User: The target is a PH domain-containing protein from Trichoplax.

Target sequence: MEESGNSHKEGWLYKRHSNFVAHKWKKLWFRLKDTKLYYGESEQDLIKSLELEGCELAESSIDKKEFCFCIKPHKSKRIYYIHACNRDDQNEWMQAICFAKATGNTTDQSQACIIQ

Starting minibinder sequence: SKLAKLKRKKKEVKKAHRNKKKEFREARKMLRYMSKRRLKRARKKGDKKAIKKIKKKGRRYDRMLRRLEQAAKKNFLKKMSKIKKKMRKVKKQQ

Backbone model:
């Protein structure tokens, strides 16, 4: 089979839910499409998203969680902590996110390039 | 002046392109680092099927990143050409 072109990845991950009272890791469905990472409580209810363009991506050991990585969106003070089910899954997610954040302006030109 | 604004835009487009090239270099470095780690683990397990899959995916990422780099370069050249045309028009009108 020839390569499909763009990376597409979805699946269950755990996201750190932080507030001043407590923190906990919530199981959520994530879907990577283009430069956005969508997530929600099920694959039918992906009601939230974060923009990956310009983000910082790194491994993390917060709460001593294994297979953890973090995403800091561009011009945001919020850091998203996510852990996978195993090391290979963590690596696959980080590779896909790394590629997605690199796609920058290549998918959409300025309005000056659109002729209607 | 109109010409001064166009010169500033030209500098901004050049700076944005330099930053994008840096982003592609860093992405390539991280993707290769992750592939190397996965290969090391698969080789220790003697998992030949996993080794083949990891290598194939790494080559796929390299090809896709090269296409993105080419598209970004074409976009940059197009923007520069449009700015240069506008600068010529402004000079003619002054």
């Amino acid at each position: 089979m020839e390569e499909s072109g763009n990376s597409h990845k979805e699946g269950w991950l755990y996201k750190r839910h932080s507030n001043f009272v407590a923190h906990k890791w919530k199981k959520l469905w994530f879907r990577l499409k283009d430069t956005k990472l969508y997530y929600g409580e099920s694959e039918q209810d992906l009601i939230k998203s974060l923009e990956l363009e310009g983000c910082e991506l790194a491994e993390s050991s917060i709460d001593k969680k294994e297979f953890c990585f973090c995403i800091k969106p561009h011009k945001s003070k919020r850091i998203y902590y996510i852990h996978a089910c195993n090391r290979d899954d963590q690596n696959e997610w980080m590779q896909a996110i790394c590629f997605a954040k690199a796609t920058g302006n290549t998918t959409d030109q300025s309005q000056a390039c659109i002729i209607q | 002046s109109k010409l001064a604004k166009l010169k500033r835009k030209k500098k901004e487009v050049k700076k944005a392109h330099r930053n994008k090239k840096k982003e592609f270099r860093e992405a390539r470095k991280m993707l290769r680092y992750m592939s190397k780690r996965r290969l090391k683990r698969a080789r220790k397990k003697g998992d030949k099927k996993a080794i083949k899959k990891i290598k194939k995916k790494g080559r796929r990422y390299d090809r896709m990143l090269r296409r993105l780099e080419q598209a970004a370069k074409k976009n940059f050249l197009k923007k520069m050409s449009k700015i240069k045309k506008k600068m010529r028009k402004v000079k003619k009108q002054q």

Advisor: All structures and outcomes here are computed by a structural model, so they are plausible but unverified by measurement.

User: In the first trial, does p.Phe24Pro gain or lose affinity?

Advisor: Neither, by prediction. Phe24, in the binder's first helix, only grazes target Ala102 and Thr106, and proline still brushes Thr106. Proline usually strains a helix, but no net cost shows here.

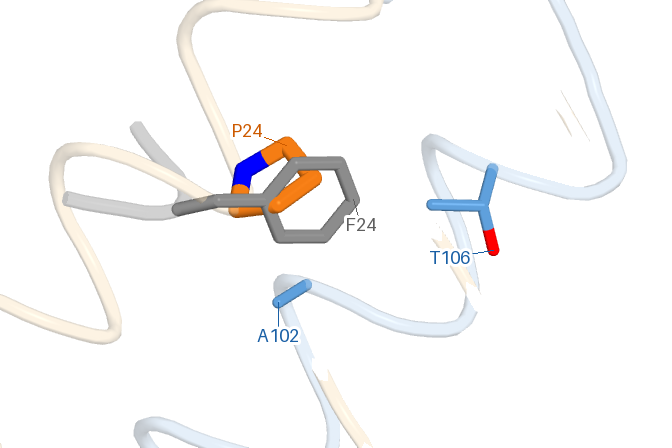
The p.Phe24Pro site beside target Ala102 and Thr106, with the old side chain gray, the new one orange and target residues blue. The close-ups each come from a single predicted structure, whose polar contacts are dashed; the text counts only contacts that most of the models share.

User: Does p.Arg60Lys + p.Lys78Arg impair binding?

Advisor: Yes, predicted binding is impaired. Both sit in the binder's second helix. Arg60 rests against target Glu3, a contact the shorter lysine loses, while position 78 has no lasting contact either way. That loss may matter, but the mutations are not separated.

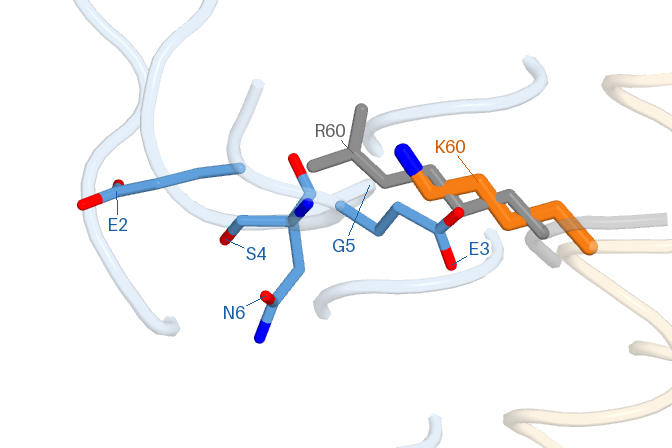
The p.Arg60Lys site with target residues Glu2 through Asn6.

User: Could p.Phe24Asn boost binding?

Advisor: No, it is predicted to reduce binding. Asparagine keeps only a faint touch on target Ala102. Since proline also removes the ring and is tolerated, the contacts don't explain this drop.

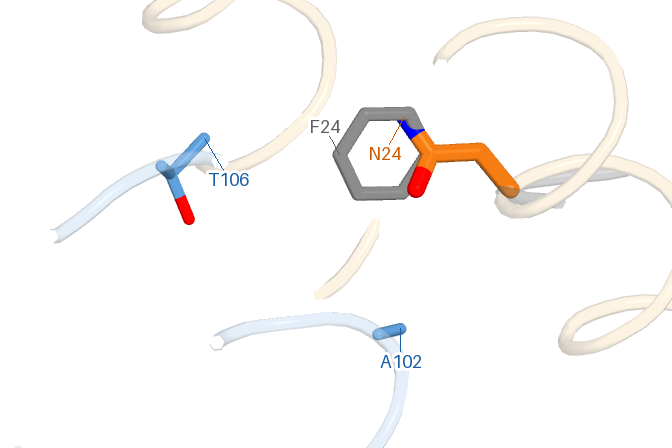
The p.Phe24Asn site with target Ala102 and Thr106.

User: What's the effect of p.Arg63Lys?

Advisor: Neutral, as modelled. The second helix loses its salt bridge from Arg63 to target Glu3, while binder Tyr33 gains contact with target Glu59. The bridge appears dispensable.

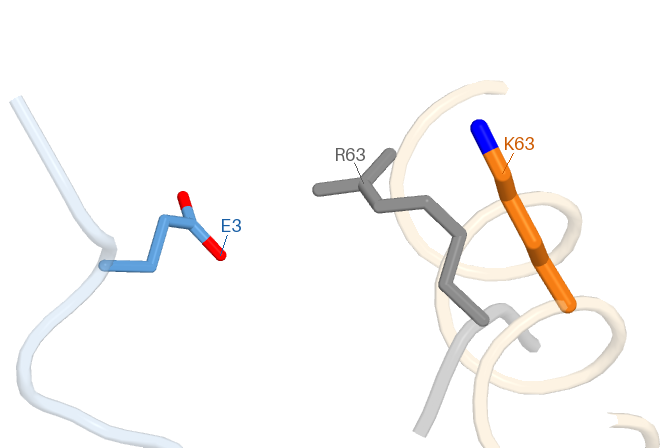
The p.Arg63Lys site with target Glu3.

User: Would I regret ordering p.Met30Phe + p.Ser35Ala?

Advisor: Probably; predicted binding gets worse. In the first helix, Met30 lies against target Leu57 and Cys98, and phenylalanine also reaches Met94 and Ile115. Alanine, however, lacks the hydroxyl with which Ser35 hydrogen-bonds to target Gln95. That loss could outweigh the extra packing, though either mutation may be responsible.

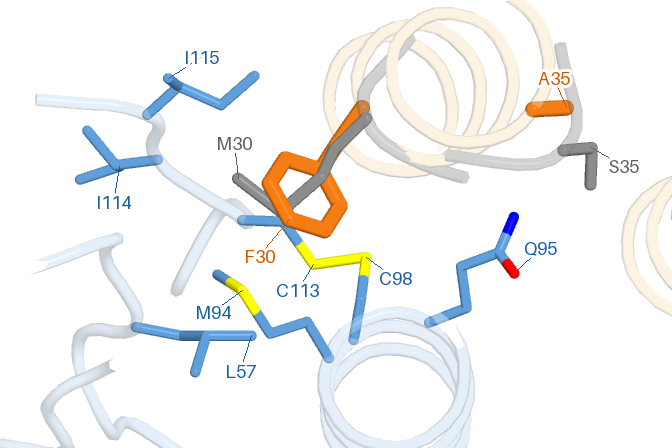
The p.Met30Phe + p.Ser35Ala sites with target Leu57, Met94, Gln95, Cys98 and Ile115.

User: Is p.Lys20Tyr harmful or helpful to the complex?

Advisor: Harmful, the model predicts. Lys20, in the first helix, hardly meets target Asn105, whereas tyrosine settles against it, and binder Glu23 gains a salt bridge to target Lys101. These added contacts leave the decline unexplained.

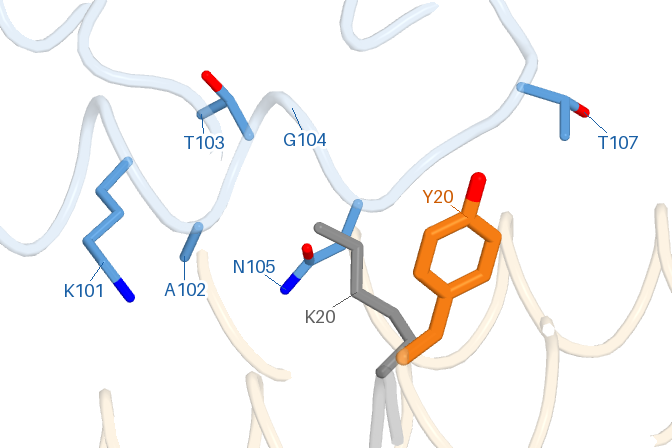
The p.Lys20Tyr site with target Lys101 through Asn105, and Thr107.

User: Does p.Leu31Ser gain or lose affinity relative to the parent sequence?

Advisor: It loses a great deal of predicted affinity. Leu31, in the first helix, nestles against Gln95 and Cys98 on a target helix and makes a backbone hydrogen bond to Gln95. Small, polar serine only skims Gln95. The binder shifts, losing contacts with target Met94 and Asn91 and its salt bridge to Glu59. This suggests that leucine's hydrophobic bulk anchors the interface.

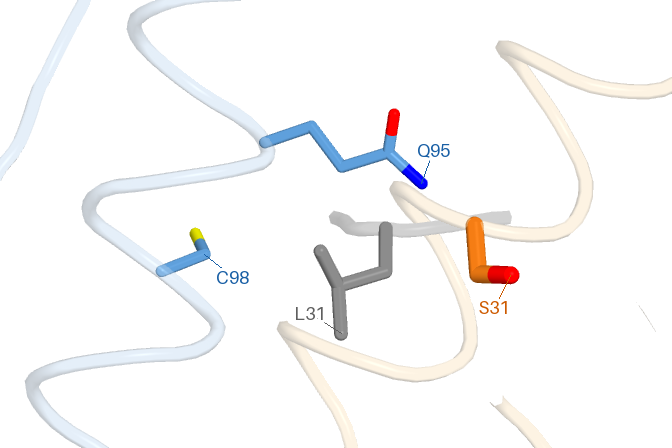
The p.Leu31Ser site with target Gln95 and Cys98.

User: Does p.Met30Ile + p.Arg41Lys impair binding?

Advisor: Yes, predicted binding is severely impaired. In the parent sequence, Met30 covers target Leu57 and Cys98, while Arg41, further along the same helix, leans on target Arg87 and pairs with Asp88. The variant has no reliably modelled placement, so its contacts are unknown and neither mutation can be singled out.

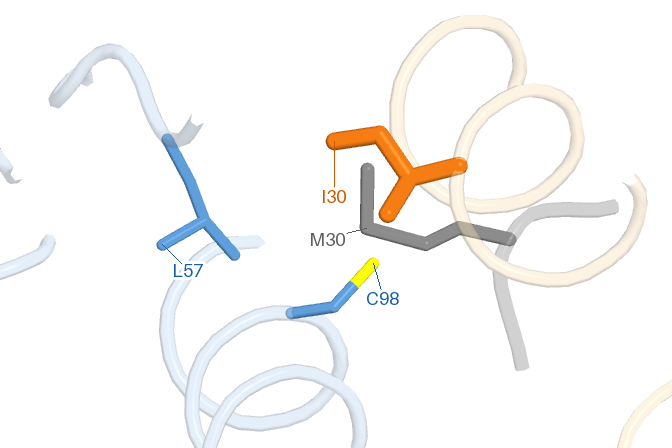
The p.Met30Ile site with target Leu57 and Cys98.

User: Could p.Arg41Trp boost binding?

Advisor: No, predicted binding stays level. Tryptophan keeps the packing on target Arg87 but cannot form a salt bridge with Asp88. Binder Arg38 picks up that partner, which may compensate.

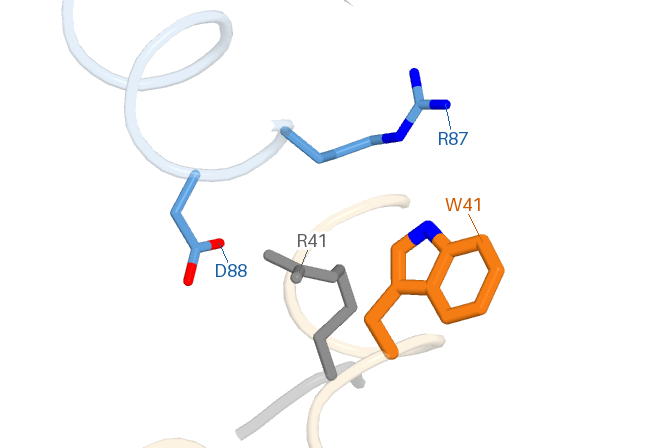
The p.Arg41Trp site with target Arg87 and Asp88.

User: What's the effect of p.Met34Leu?

Advisor: Strongly positive, by prediction, and this variant becomes the parent sequence. Met34, about a helical turn from Leu31, contacts target Asn91, Met94 and Gln95; leucine keeps Met94 and Gln95. No added contact explains the gain. Perhaps leucine, which is less flexible and suits helices, fits this surface at a lower entropic cost.

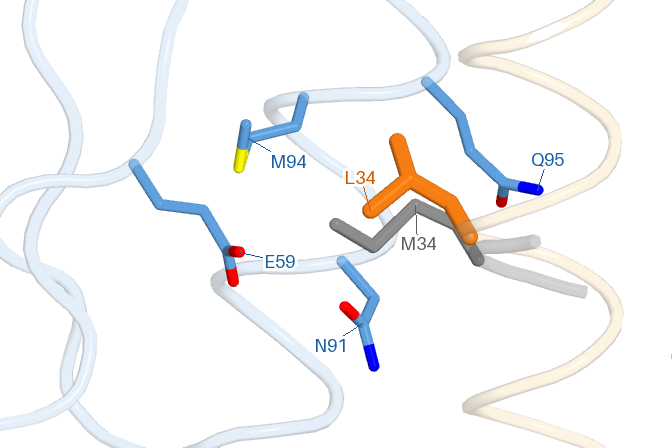
The p.Met34Leu site with target Glu59, Asn91, Met94 and Gln95.

User: Would I regret ordering p.Arg38Gln + p.Ala71Arg?

Advisor: No, predicted binding improves, and both mutations join p.Met34Leu in the parent sequence. Arg38, in the first helix, touches target Asn91, forms a salt bridge with Glu92 and hydrogen-bonds to Gln95. Glutamine keeps only the Asn91 contact. Position 71, in the second helix, has no persistent partner before or after.

The binder repositions: its Leu34 gains a backbone hydrogen bond to target Asn91, and its Lys20 trades target Asn105 for hydrogen bonds to the backbone of Ala102 and Gly104. The new seating may explain the gain, but neither mutation can be credited alone.

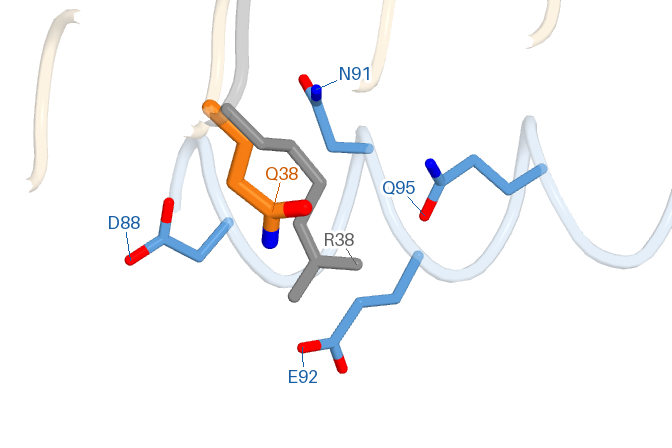
The p.Arg38Gln site with target Asp88, Asn91, Glu92 and Gln95.

User: Is p.Leu34Ile harmful or helpful?

Advisor: Very harmful, as modelled. Isoleucine still meets target Asn91, Met94 and Gln95, but the backbone hydrogen bond to Asn91 disappears, as does the salt bridge from binder Lys57 to target Glu92. With methionine also faring worse than leucine, shape seems to matter beyond hydrophobicity. Isoleucine branches next to the backbone, which may spoil the fit.

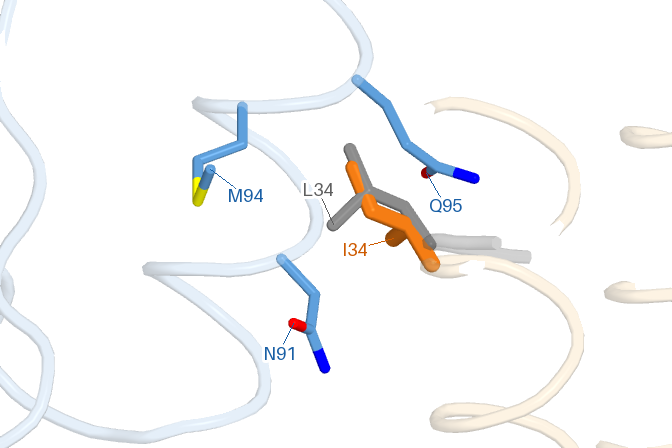
The p.Leu34Ile site with target Asn91, Met94 and Gln95.

User: Does p.Lys86Arg gain or lose affinity?

Advisor: Neither, in the prediction. Lys86, late in the second helix, has no regular partner, and arginine merely brushes the target's terminal Gln116 as the binder shifts. The charge is conserved and the site looks peripheral.

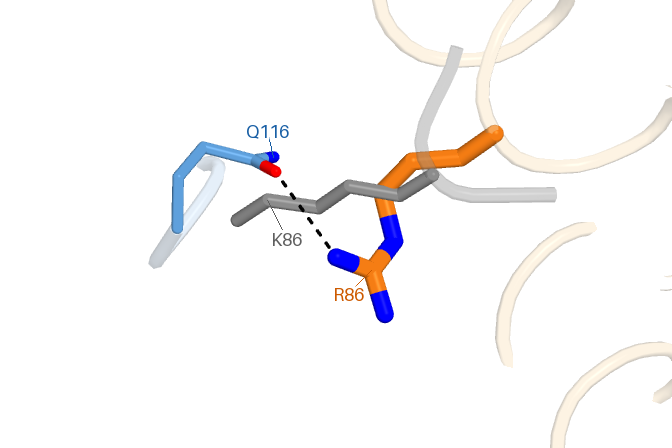
The p.Lys86Arg site with target Gln116.

User: Does p.Ala16Leu + p.Arg60Trp impair binding?

Advisor: No, predicted binding is left intact. In the first helix, Ala16 grazes target Thr106 and Thr107, while leucine reaches Gln109. Arg60 now barely reaches target Glu2, while tryptophan lies against Asn6 and Phe99. Binder Lys57 loses its salt bridge to target Glu92, possibly offsetting the new packing. The parent sequence is kept.

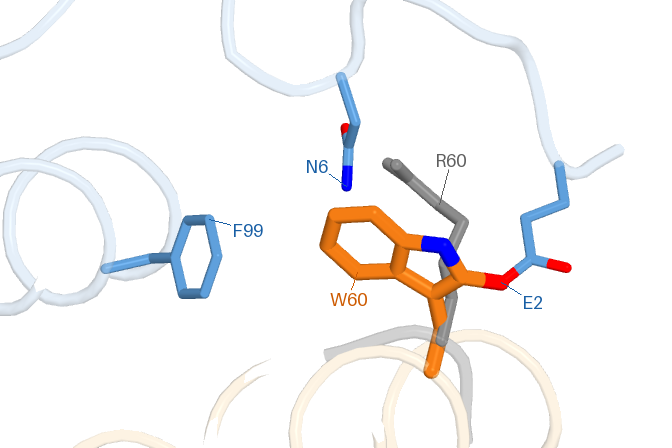
The p.Arg60Trp site with target Glu2, Asn6 and Phe99.

User: Could p.Arg37Lys boost binding?

Advisor: No, binding is expected to stay level. Both side chains form a salt bridge from the first helix to Glu59 on a target strand. Lysine gives up a hydrogen bond to target Asn91 but avoids the like charge of target Arg87, and these effects may cancel.

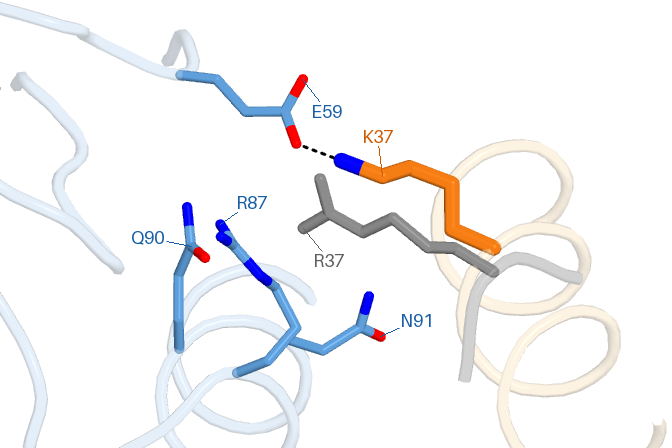
The p.Arg37Lys site with target Glu59, Arg87, Gln90 and Asn91.

User: What's the effect of p.Arg37Lys + p.Arg60Trp?

Advisor: Neutral, by prediction. Lysine again retains only the bridge to target Glu59. Tryptophan exchanges a faint touch on target Glu2 for packing on Gly5, Asn6 and Phe99, without evident benefit.

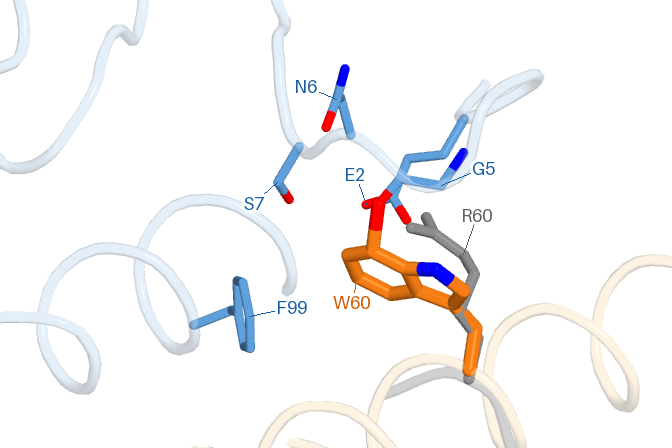
The p.Arg60Trp site with target Glu2, Gly5, Asn6, Ser7 and Phe99.

User: Would I regret ordering p.Ile83Leu?

Advisor: Not really; predicted binding is about the same. Neither side chain at this second-helix position engages the target, which probably explains why exchanging these isomers matters so much less than at position 34.

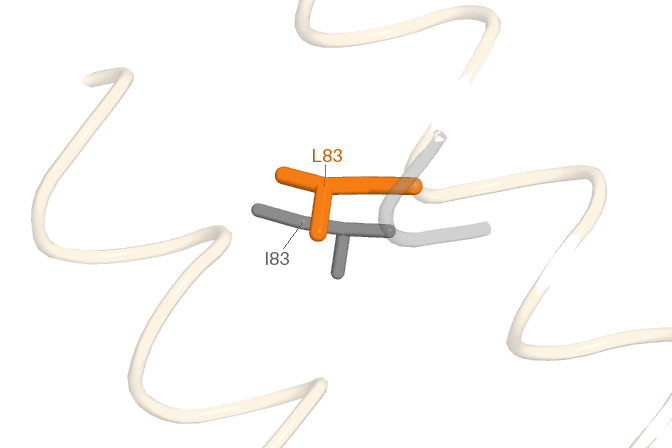
The p.Ile83Leu site, with no target residue near enough to draw.

User: Is p.Arg60Trp alone harmful or helpful?

Advisor: Neither; it is modelled as roughly neutral. Tryptophan leaves target Glu2 for Phe99, but the binder moves and its Lys57 loses a hydrogen bond to target Gln95. As in the paired trials, this aromatic contact brings no net gain.

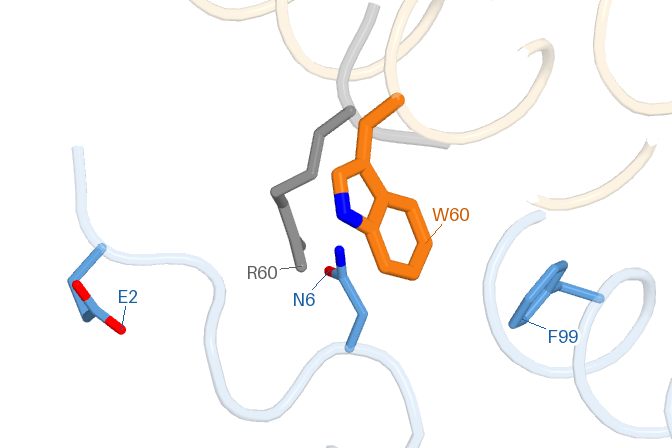
The p.Arg60Trp site with target Glu2, Asn6 and Phe99.

User: Does p.Met30Phe + p.Lys56Arg gain or lose affinity?

Advisor: Neither, as computed. Met30 now contacts target Met94 and Cys98, and phenylalanine adds Leu57. Position 56, in the second helix, stays without a stable partner. The binder shifts, and its Lys20 returns to target Asn105, giving up the bonds to Ala102 and Gly104. Phenylalanine's tolerance here hints that p.Ser35Ala caused the earlier decline, although the parent sequence differs.

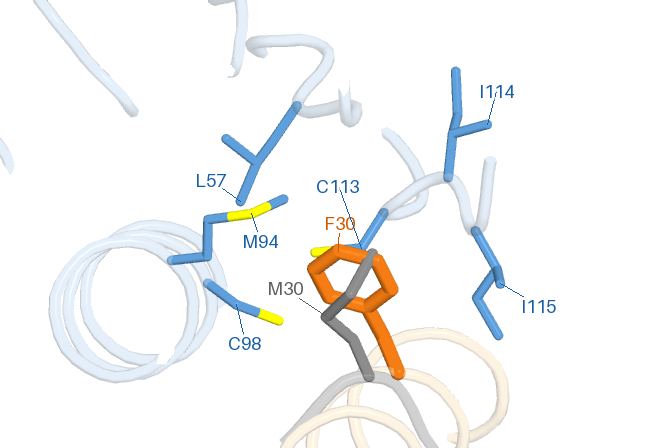
The p.Met30Phe site with target Leu57, Met94, Cys98 and Cys113 through Ile115.

User: Which design comes out best?

Advisor: The one carrying p.Met34Leu + p.Arg38Gln + p.Ala71Arg. It is predicted to bind far better than the starting design, with a confidently modelled interface.

Final sequence: SKLAKLKRKKKEVKKAHRNKKKEFREARKMLRYLSKRQLKRARKKGDKKAIKKIKKKGRRYDRMLRRLEQRAKKNFLKKMSKIKKKMRKVKKQQ

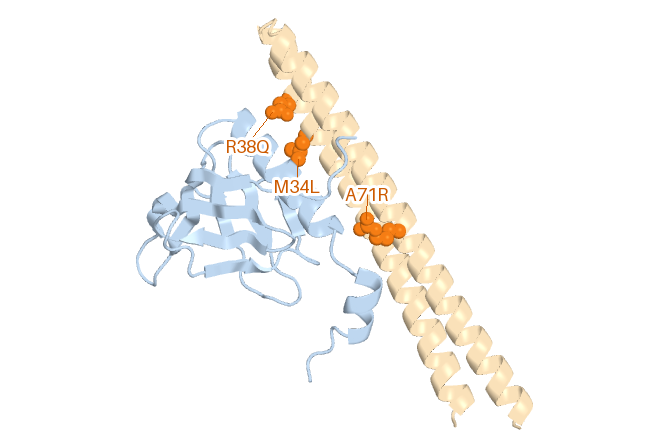
The whole final complex, with the target pale blue, the binder pale orange and side chains that differ from the start as orange spheres.

User: What does this target want from a binder?

Advisor: The predictions favor hydrophobic side chains along the target helix from Asn91 to Phe99. Binder positions 31 and 34 do best with leucine among the residues tried, and position 30 suits methionine or, in one setting, phenylalanine. From the second helix, binder Tyr61, Met64 and Leu68 cover target Phe99, though no trial tests them.

Around that core, the predictions favor arginine or lysine at binder position 37, facing target Glu59, and arginine or tryptophan at 41, against target Arg87. They also favor Gln38 together with Arg71, with binder Lys20 reaching the target backbone at Ala102 and Gly104.

They argue most strongly against serine at binder position 31, isoleucine at 34, and Ile30 combined with Lys41. Tyr20, Asn24, Phe30 with Ala35, and Lys60 with Arg78 are also disfavored. Extra contacts at the margins, such as those of Trp60, bring no predicted gain, so the fit of the central leucines appears to matter more than a larger interface.